# Side-chain replacements in a minibinder against a bacterial short-chain dehydrogenase

The target is a bacterial short-chain dehydrogenase.

Target sequence: MSRSHRRVAAVTGATSGIGRATALELLEQGHWSVVGCGRRAQRLSELEAEAARADKLFAGLAADVAEASLVQRLSDLAQQRTGLAPTLFVLSAGRGLRGTLLTSDEQAWPQLFETNVLALFGQMRDCARLLLADTASAEAGVPRDIVVIGSTAGRTVSSANPVYGATKFALHSVVESLRQEVAPSGVRVTLVEPGFVRSGFQEVAAYEQAFMRQVEADCGPLLVPEDVARAIAFAVSQPAHVHIDDIRLRPTRQKI

Starting binder sequence: GEKVTLSVPDPDGEFRFPVEVELERRGDMQILRYEGRQYEVPASLTDEQLAKPVQTLVNLVHN

A model of the two together, with the target as the first chain:
């Protein structure tokens, strides 16, 4: 495939979970290079080496996802390593918090909202500004995408974790508002709402395996990060005039 | 069963959360209960060993 058909994706949270699986899925398709960030520099280097062994390009940026310049730094890295700006940004959800309003640890609330809401609002805005300014990709008919990883907790009120859920409701609202605002300019914004996704990290002890066998018998097979990654890849592979607004997915046997 | 509060790490290890579960000993095994789900685990597990199944249960129930 010629370099004129190549796209670059920028992926936050690229060292684990859905972000890592998405980076790998896109690299496997052969016309993507990927830049990604995470706090764990060693994990980023391992992913770079894995991609290089398969003659693919992944470039890592060790950074805090709450950093205000994060999106611009990822774009700069993409241009440095490939000569191209990203045309896909994949933004991961932040952190969890358990407890009802009466039992939740309020000392955790400020960081929860900073991570799950304010930092993501800033990232979405920065992604949109970069993509709106990218007239060359628009003229070439290359799709320009923002994918945001939400949660089913942003769709249905949960009695067990309502403060966390509030951050996801806030995120989902702004994702849809952004989609409407940038749609006339041809920028796509897709919300991905997974249910339970099993950790991609194995493990490992016999008791953990036996426990997971019980969970799988009860309500499995569960999703793995690769299931979500394939849905993301499907959404962004559509021709530029086709928009998939929202993908909600869960294990088939998971009721809620 | 006995109610126990466990300190459960997030997947990235940056933060720990208190989670209340119920444990009921049945010989060398115990029943771990959380929000209407229950599973059997060895009674010999330490709190740190229990944290991972509990983290999974919390995510399963609330995600």
């Amino acid at each position: 495939m010629s370099r004129s058909h190549r796209r670059v994706a920028a992926v936050t949270g690229a060292t684990s979970g859905i972000g890592r699986a998405t980076a790998l899925e896109l690299l496997e398709q052969g016309h993507w290079s990927v830049v990604g960030c995470g706090r764990r520099a060693q994990r980023l280097s391992e992913l770079e080496a894995e991609a290089a062994r398969a003659d693919k390009l992944f470039a890592g940026l060790a950074a805090d996802v709450a950093e205000a310049s994060l999106v611009q730094r990822l774009s700069d890295l993409a241009q440095q390593r490939t000569g191209l700006a990203p045309t896909l940004f994949v933004l991961s959800a932040g952190r969890g918090l358990r407890g009802t309003l009466l039992t939740s640890d309020e000392q955790a609330w400020p960081q929860l909202f900073e991570t799950n809401v304010l930092a993501l609002f800033g990232q979405m805005r920065d992604c949109a500004r970069l993509l709106l300014a990218d007239t060359a990709s628009a003229e070439a008919g290359v799709p320009r995408d923002i994918v945001v990883i939400g949660s089913t907790a942003g769709r249905t009120v949960s009695s067990a974790n309502p403060v966390y859920g509030a951050t996801k409701f806030a995120l989902h609202s702004v994702v849809e508002s952004l989609r409407q605002e940038v749609a006339p300019s041809g920028v796509r914004v897709t919300l991905v709402e997974p249910g339970f996704v099993r950790s991609g990290f194995q493990e490992v002890a016999a008791y953990e395996q036996a426990f997971m066998r019980q969970v799988e018998a009860d309500c499995g097979p569960l999703l793995v990060p690769e299931d979500v990654a394939r849905a993301i890849a499907f959404a962004v592979s559509q021709p530029a005039h086709v928009h998939i607004d929202d993908i909600r997915l869960r294990p088939t046997r998971q009721k809620i | 069963g006995e109610k126990v509060t466990l300190s459960v790490p997030d997947p990235d290890g940056e933060f720990r959360f208190p989670v209340e579960v119920e444990l009921e000993r049945r010989g060398d095994m115990q029943i771990l209960r959380y929000e209407g789900r229950q599973y059997e685990v060895p009674a010999s597990l330490t709190d740190e060993q229990l944290a991972k199944p509990v983290q999974t249960l919390v995510n399963l129930v609330h995600n």

All structures and binding effects described here come from computation rather than measurement.

(1) The first design carries Y39W. Binder Tyr39, on the fourth strand, packs against the target's Phe211, Gln214, Val215 and Asp218 and hydrogen-bonds to Asp218. Relative to the starting sequence, which serves as the baseline, the replacement is predicted to reduce binding sharply. No reliable complex emerges. Tryptophan lacks the hydroxyl, and its larger ring may fit poorly against this target helix.

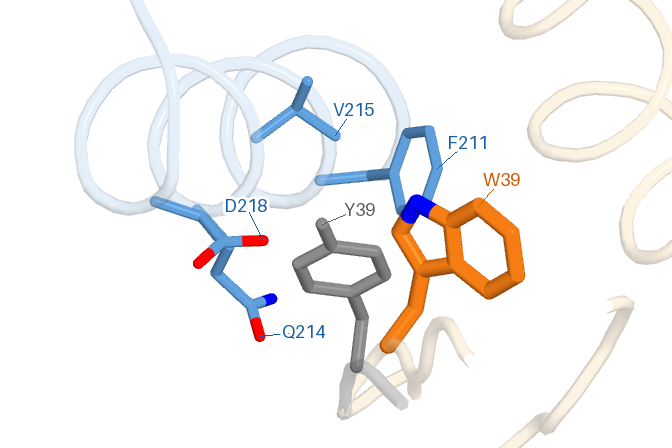
Y39W overlaid on the baseline pose near target Phe211, Gln214, Val215 and Asp218, with the old side chain gray, the new one orange and target residues blue. Only one of the repeated predictions is pictured each time, with dashes for its possible hydrogen bonds; only those that persist from model to model count as bonds in the text.

(2) In V41F/L45K/L57M, binder Val41 originally grazes target Phe211, Leu57 packs against it, and Leu45 rests on target Tyr207. In the model, the combination appears to compromise binding severely. Its placement is uncertain; added bulk or a charge beside these aromatic rings could be responsible.

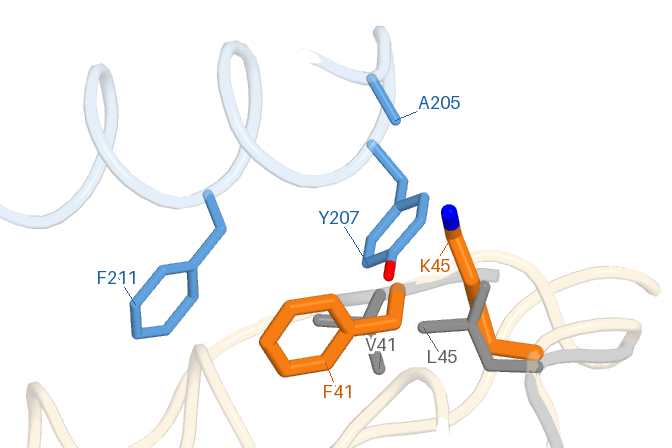
L45K and V41F overlaid on the baseline pose near target Tyr207 and Phe211.

(3) The replacement F15E alters a binder loop residue that lies against the target's Arg95 and Ala108. The predicted outcome is a steep decline in binding. No dependable pose is found, suggesting that a possible charge pairing with Arg95 cannot substitute for the ring's nonpolar surface.

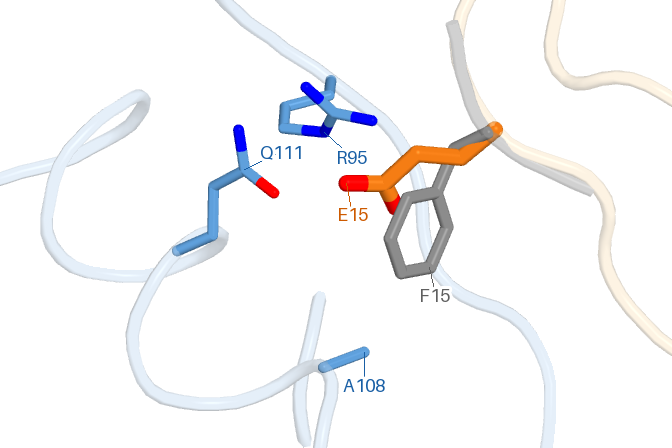
F15E overlaid on the baseline pose near target Arg95 and Ala108.

(4) The design E14P/L45V/P53L changes binder Glu14, which forms salt bridges with target Arg39 and Arg95; Leu45, which touches target Tyr207; and the helical Pro53, which meets both Tyr207 and Phe211. Computed binding strength seems lower than for the baseline. The pose is unresolved, and the loss of the acidic group cannot be separated from the other changes.

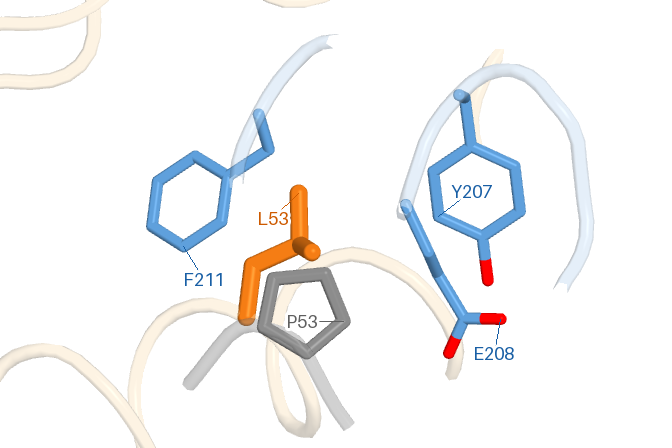
P53L near target Tyr207, Glu208 and Phe211.

(5) With P42I, the residue replaced is a proline in the binder's fourth strand that packs against target Tyr207. Predicted affinity is much lower than the baseline's. The model yields no credible arrangement. Isoleucine is also nonpolar, so proline's compact shape or backbone constraint may be what matters.

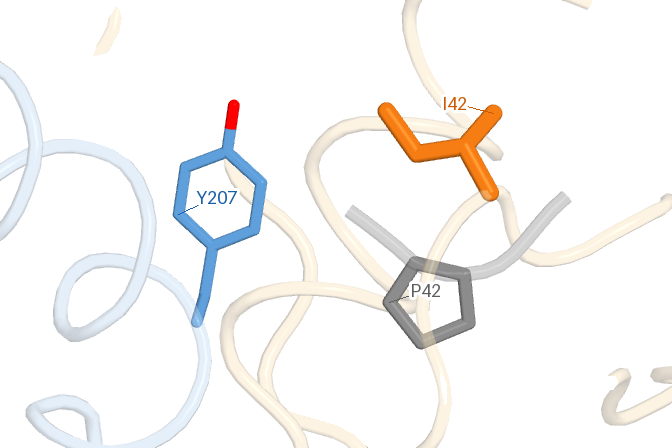
P42I beside target Tyr207.

(6) The pair F17L/L57D changes binder Phe17, only lightly in contact with target Arg98, and Leu57, which leans on target Phe211. The prediction is greatly reduced binding. No trustworthy pose results. Burying aspartate against an aromatic ring is probably costly, though the smaller residue at 17 may also contribute.

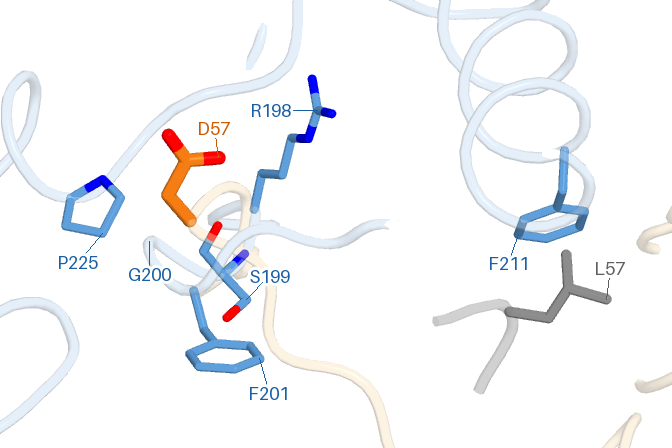
L57D overlaid on the baseline pose near target Phe201 and Phe211.

(7) Both replacements in V58Y/L60I lie in the binder helix, where Val58 contacts target Arg98 and Leu60 contacts target Cys219. Together they appear to boost modelled binding, and the design becomes the baseline. Tyr58 retains Arg98 and reaches target Ala160, packing against it and hydrogen-bonding to its backbone. Ile60 meets target Phe196, while its own backbone bonds to target Gln254. Elsewhere, binder Asp10, Phe17 and Pro18 gain contacts with target Arg98, Gly99 and Thr103, respectively. The broader interface plausibly explains the gain, which belongs to the pair jointly.

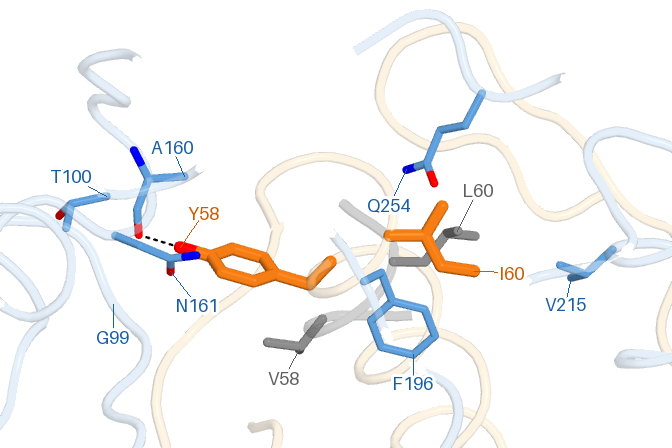
V58Y and L60I near target Ala160, Phe196, Val215 and Gln254.

(8) The replacement P11D changes a binder loop proline that rests against target Arg98. The computed result is an improvement in binding, and this design is the new baseline. Asp11 preserves the packing and adds a salt bridge to Arg98, a likely source of the benefit. Binder Phe15 also gains contact with target Gln107, although binder Asp10 loses its hydrogen bond to the Arg98 backbone.

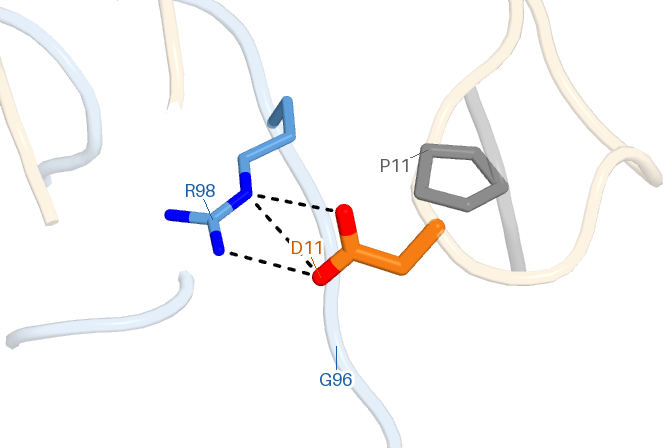
P11D near target Gly96 and Arg98.

(9) The design F15L replaces the binder ring that now lies against target Asp105, Gln107 and Ala108. Predicted binding seems about level with the baseline, which is retained. Leu15 only brushes target Leu97, Asp105 and Ala108; binder Phe17 leaves target Gly99, and Tyr58 trades target Ala160 for Asn161. Set beside F15E, this suggests that nonpolar character matters more than aromaticity at 15, although the baselines differ.

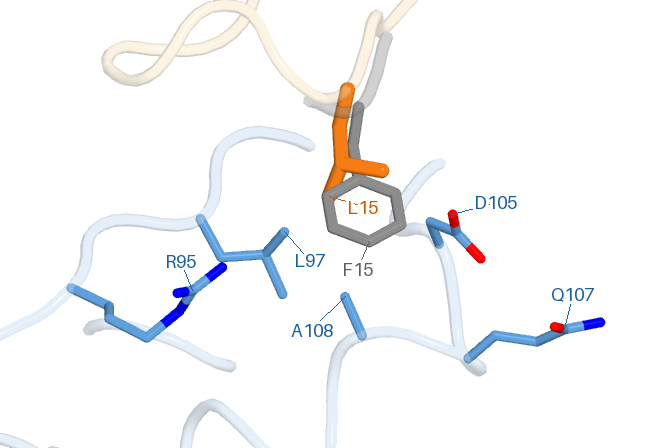
F15L near target Leu97, Asp105, Gln107 and Ala108.

(10) In F15E/P18D/Y58V, the binder residues replaced are Phe15, on the target's Asp105, Gln107 and Ala108; Pro18, on Thr103; and Tyr58, on Arg98 and Ala160. Modelled affinity falls far below the baseline's. The complex cannot be placed reliably. F15E alone was damaging in the third design and may suffice here, though valine also removes the hydroxyl at 58.

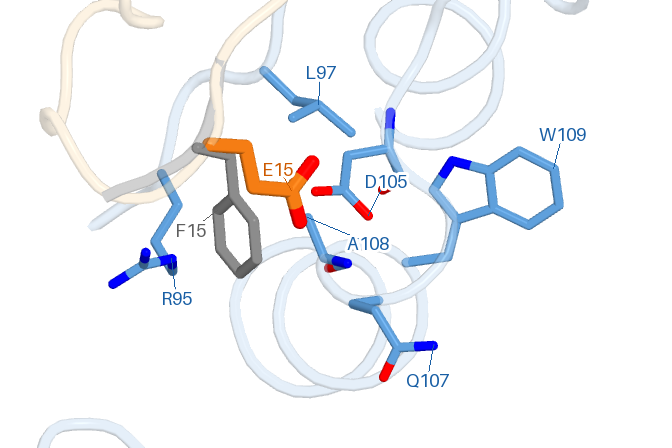
F15E overlaid on the baseline pose near target Asp105, Gln107 and Ala108.

(11) The design D10N/P53L/N59A alters binder Asp10, which touches target Arg98; Pro53, which touches target Tyr207 and Phe211; and Asn59, which hydrogen-bonds to Arg98 and packs against it and target Phe196. The combination is predicted to enhance binding and becomes the baseline. Asn10 contacts target Leu97 and Arg98 and restores the bond to the Arg98 backbone. Leu53 adds target Glu208 to its aromatic neighbours, while Ala59 keeps only Phe196. Binder Ile60 gains target Val215 and Leu222, and the Asn63 backbone bonds to target Asn161. These gains apparently outweigh losses at binder Asp11, Gln49, Thr56 and position 59, but no replacement is isolated. The fourth design also carried P53L, so its decline may stem from the accompanying changes.

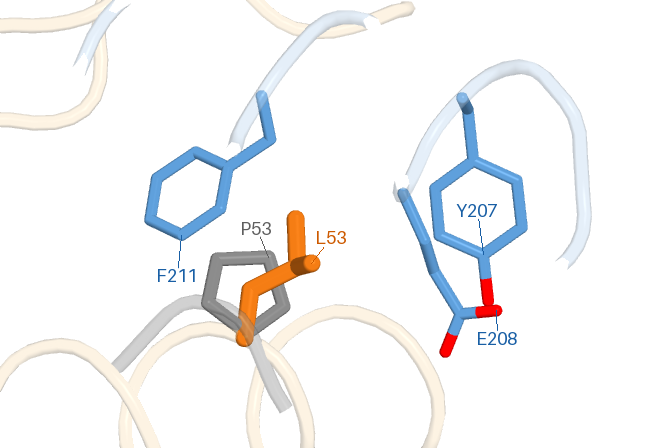
P53L near target Tyr207, Glu208 and Phe211.

(12) With F17L alone, the residue changed is the binder's second-strand phenylalanine, now seated on target Arg98 and Gly99. According to the prediction, binding appears heavily compromised. Leu17 scarcely reaches Arg98, the pose shifts, and binder Asn10 loses Leu97 and Arg98. New contacts, including a salt bridge from binder Glu14 to target Arg39, do not compensate. The flat ring probably anchors the binder on this loop.

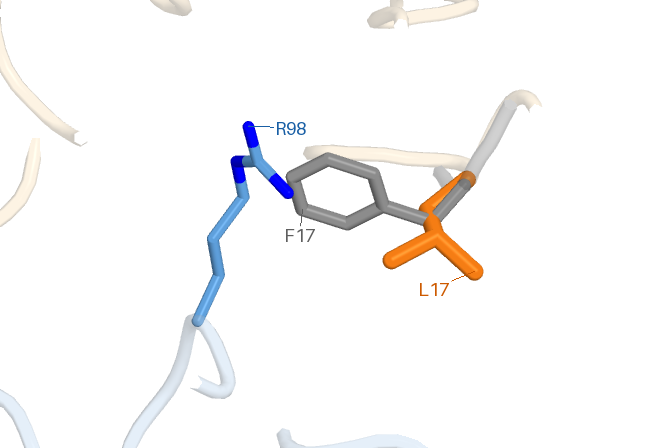
F17L beside target Arg98, with the old binder overlaid on the new pose.

(13) The design F17Y/Y39S/E40L changes binder Phe17, on target Arg98 and Gly99; Tyr39, on the target helix from Phe211 to Asp218; and Glu40, whose backbone hydrogen-bonds to target Gln214. The expected outcome is a large decline in binding. No convincing pose is obtained. Serine removes most of the packing surface at 39, a plausible cause, but the effect of tyrosine at 17 or leucine at 40 remains unknown.

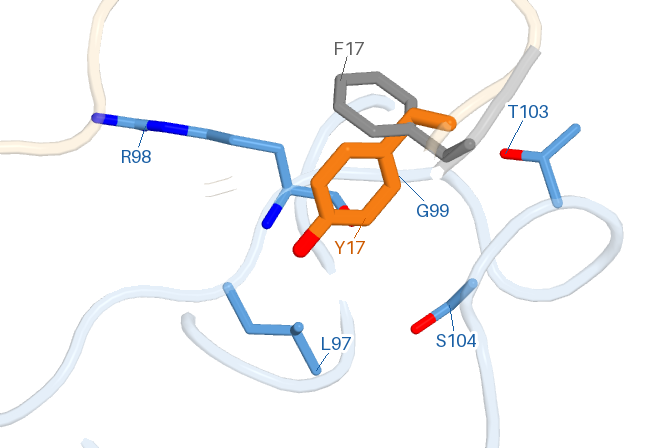
F17Y overlaid on the baseline pose near target Arg98, Gly99 and Thr103.

(14) In P18Q/A59Q, binder Pro18 initially packs against target Thr103, and Ala59 against target Phe196. Computed binding seems much weaker than for the baseline. Gln18 hardly meets Thr103, while Gln59 keeps Phe196 and adds target Arg98. Binder Ile60 loses target Leu222, and Asn63 loses hydrogen bonds to target Thr152 and Asn161. The longer residue at 59 may displace the end of the helix, although removing the proline could matter as much.

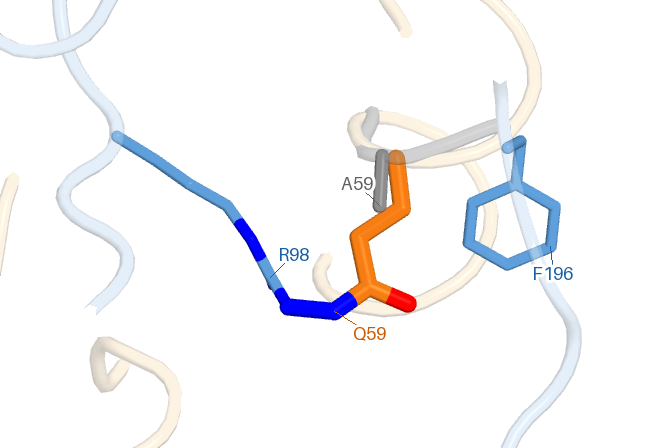
A59Q near target Arg98 and Phe196.

(15) The design L53M/A59D/N63S replaces binder Leu53, on the target's Tyr207, Glu208 and Phe211; Ala59, on Phe196; and the terminal Asn63, which touches Gly195 and hydrogen-bonds with Thr152, Asn161 and Phe196. Predicted affinity is lower than the baseline's. Met53 loses Glu208, Ser63 merely packs against Phe196, and binder Ile60 leaves target Val215. Asp59 forms a salt bridge with target Arg98, but this seemingly cannot offset the lost packing and terminal hydrogen bonds.

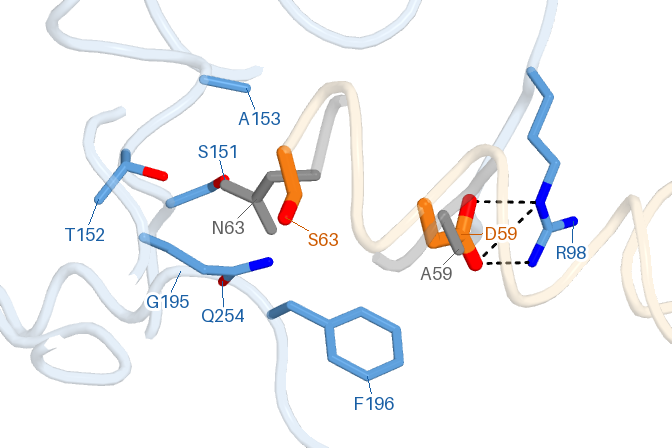
N63S and A59D near target Arg98, Thr152, Gly195 and Phe196.

The best design overall is the eleventh, carrying D10N/P11D/P53L/V58Y/N59A/L60I. It is predicted to bind far better than the starting binder, with a confidently modelled interface.

Final binder sequence: GEKVTLSVPNDDGEFRFPVEVELERRGDMQILRYEGRQYEVPASLTDEQLAKLVQTLYAIVHN

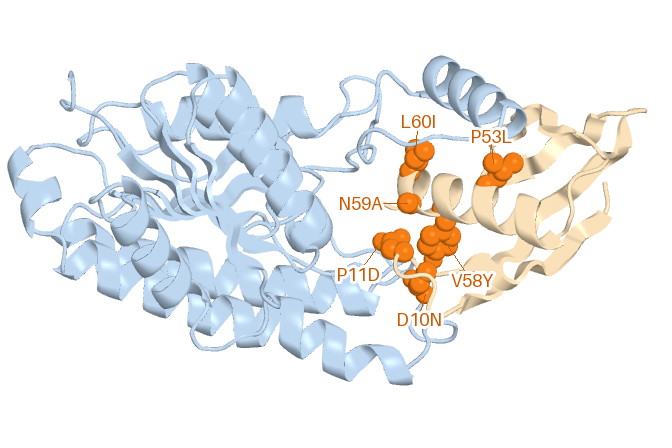
The final complex, with the target pale blue, the binder pale orange and side chains that differ from the start shown as orange spheres.

The predictions favor a binder that engages both the target's Arg95–Ala108 region and its Tyr207–Asp218 helix. Against the first, they favor phenylalanine at binder position 17, aspartate at 11 to pair with target Arg98, and phenylalanine or leucine at 15. Binder Asn10, Asp12 and Pro18 complete this side, meeting the Arg98 backbone, Arg95 and Thr103, respectively. Against the helix, they favor tyrosine at 39 and proline at 42, supported by nonpolar residues at 45 and 53 and a salt bridge from binder Arg37 to target Asp218.

Near target Ala160 and Phe196, the preferred binder residues are Tyr58, a small Ala59, a branched Ile60 and a hydrogen-bonding Asn63, although the evidence for these comes from combined replacements. The clearest changes to avoid are glutamate at 15, leucine at 17, tryptophan at 39 and isoleucine at 42, each of which alone sharply lowers predicted binding.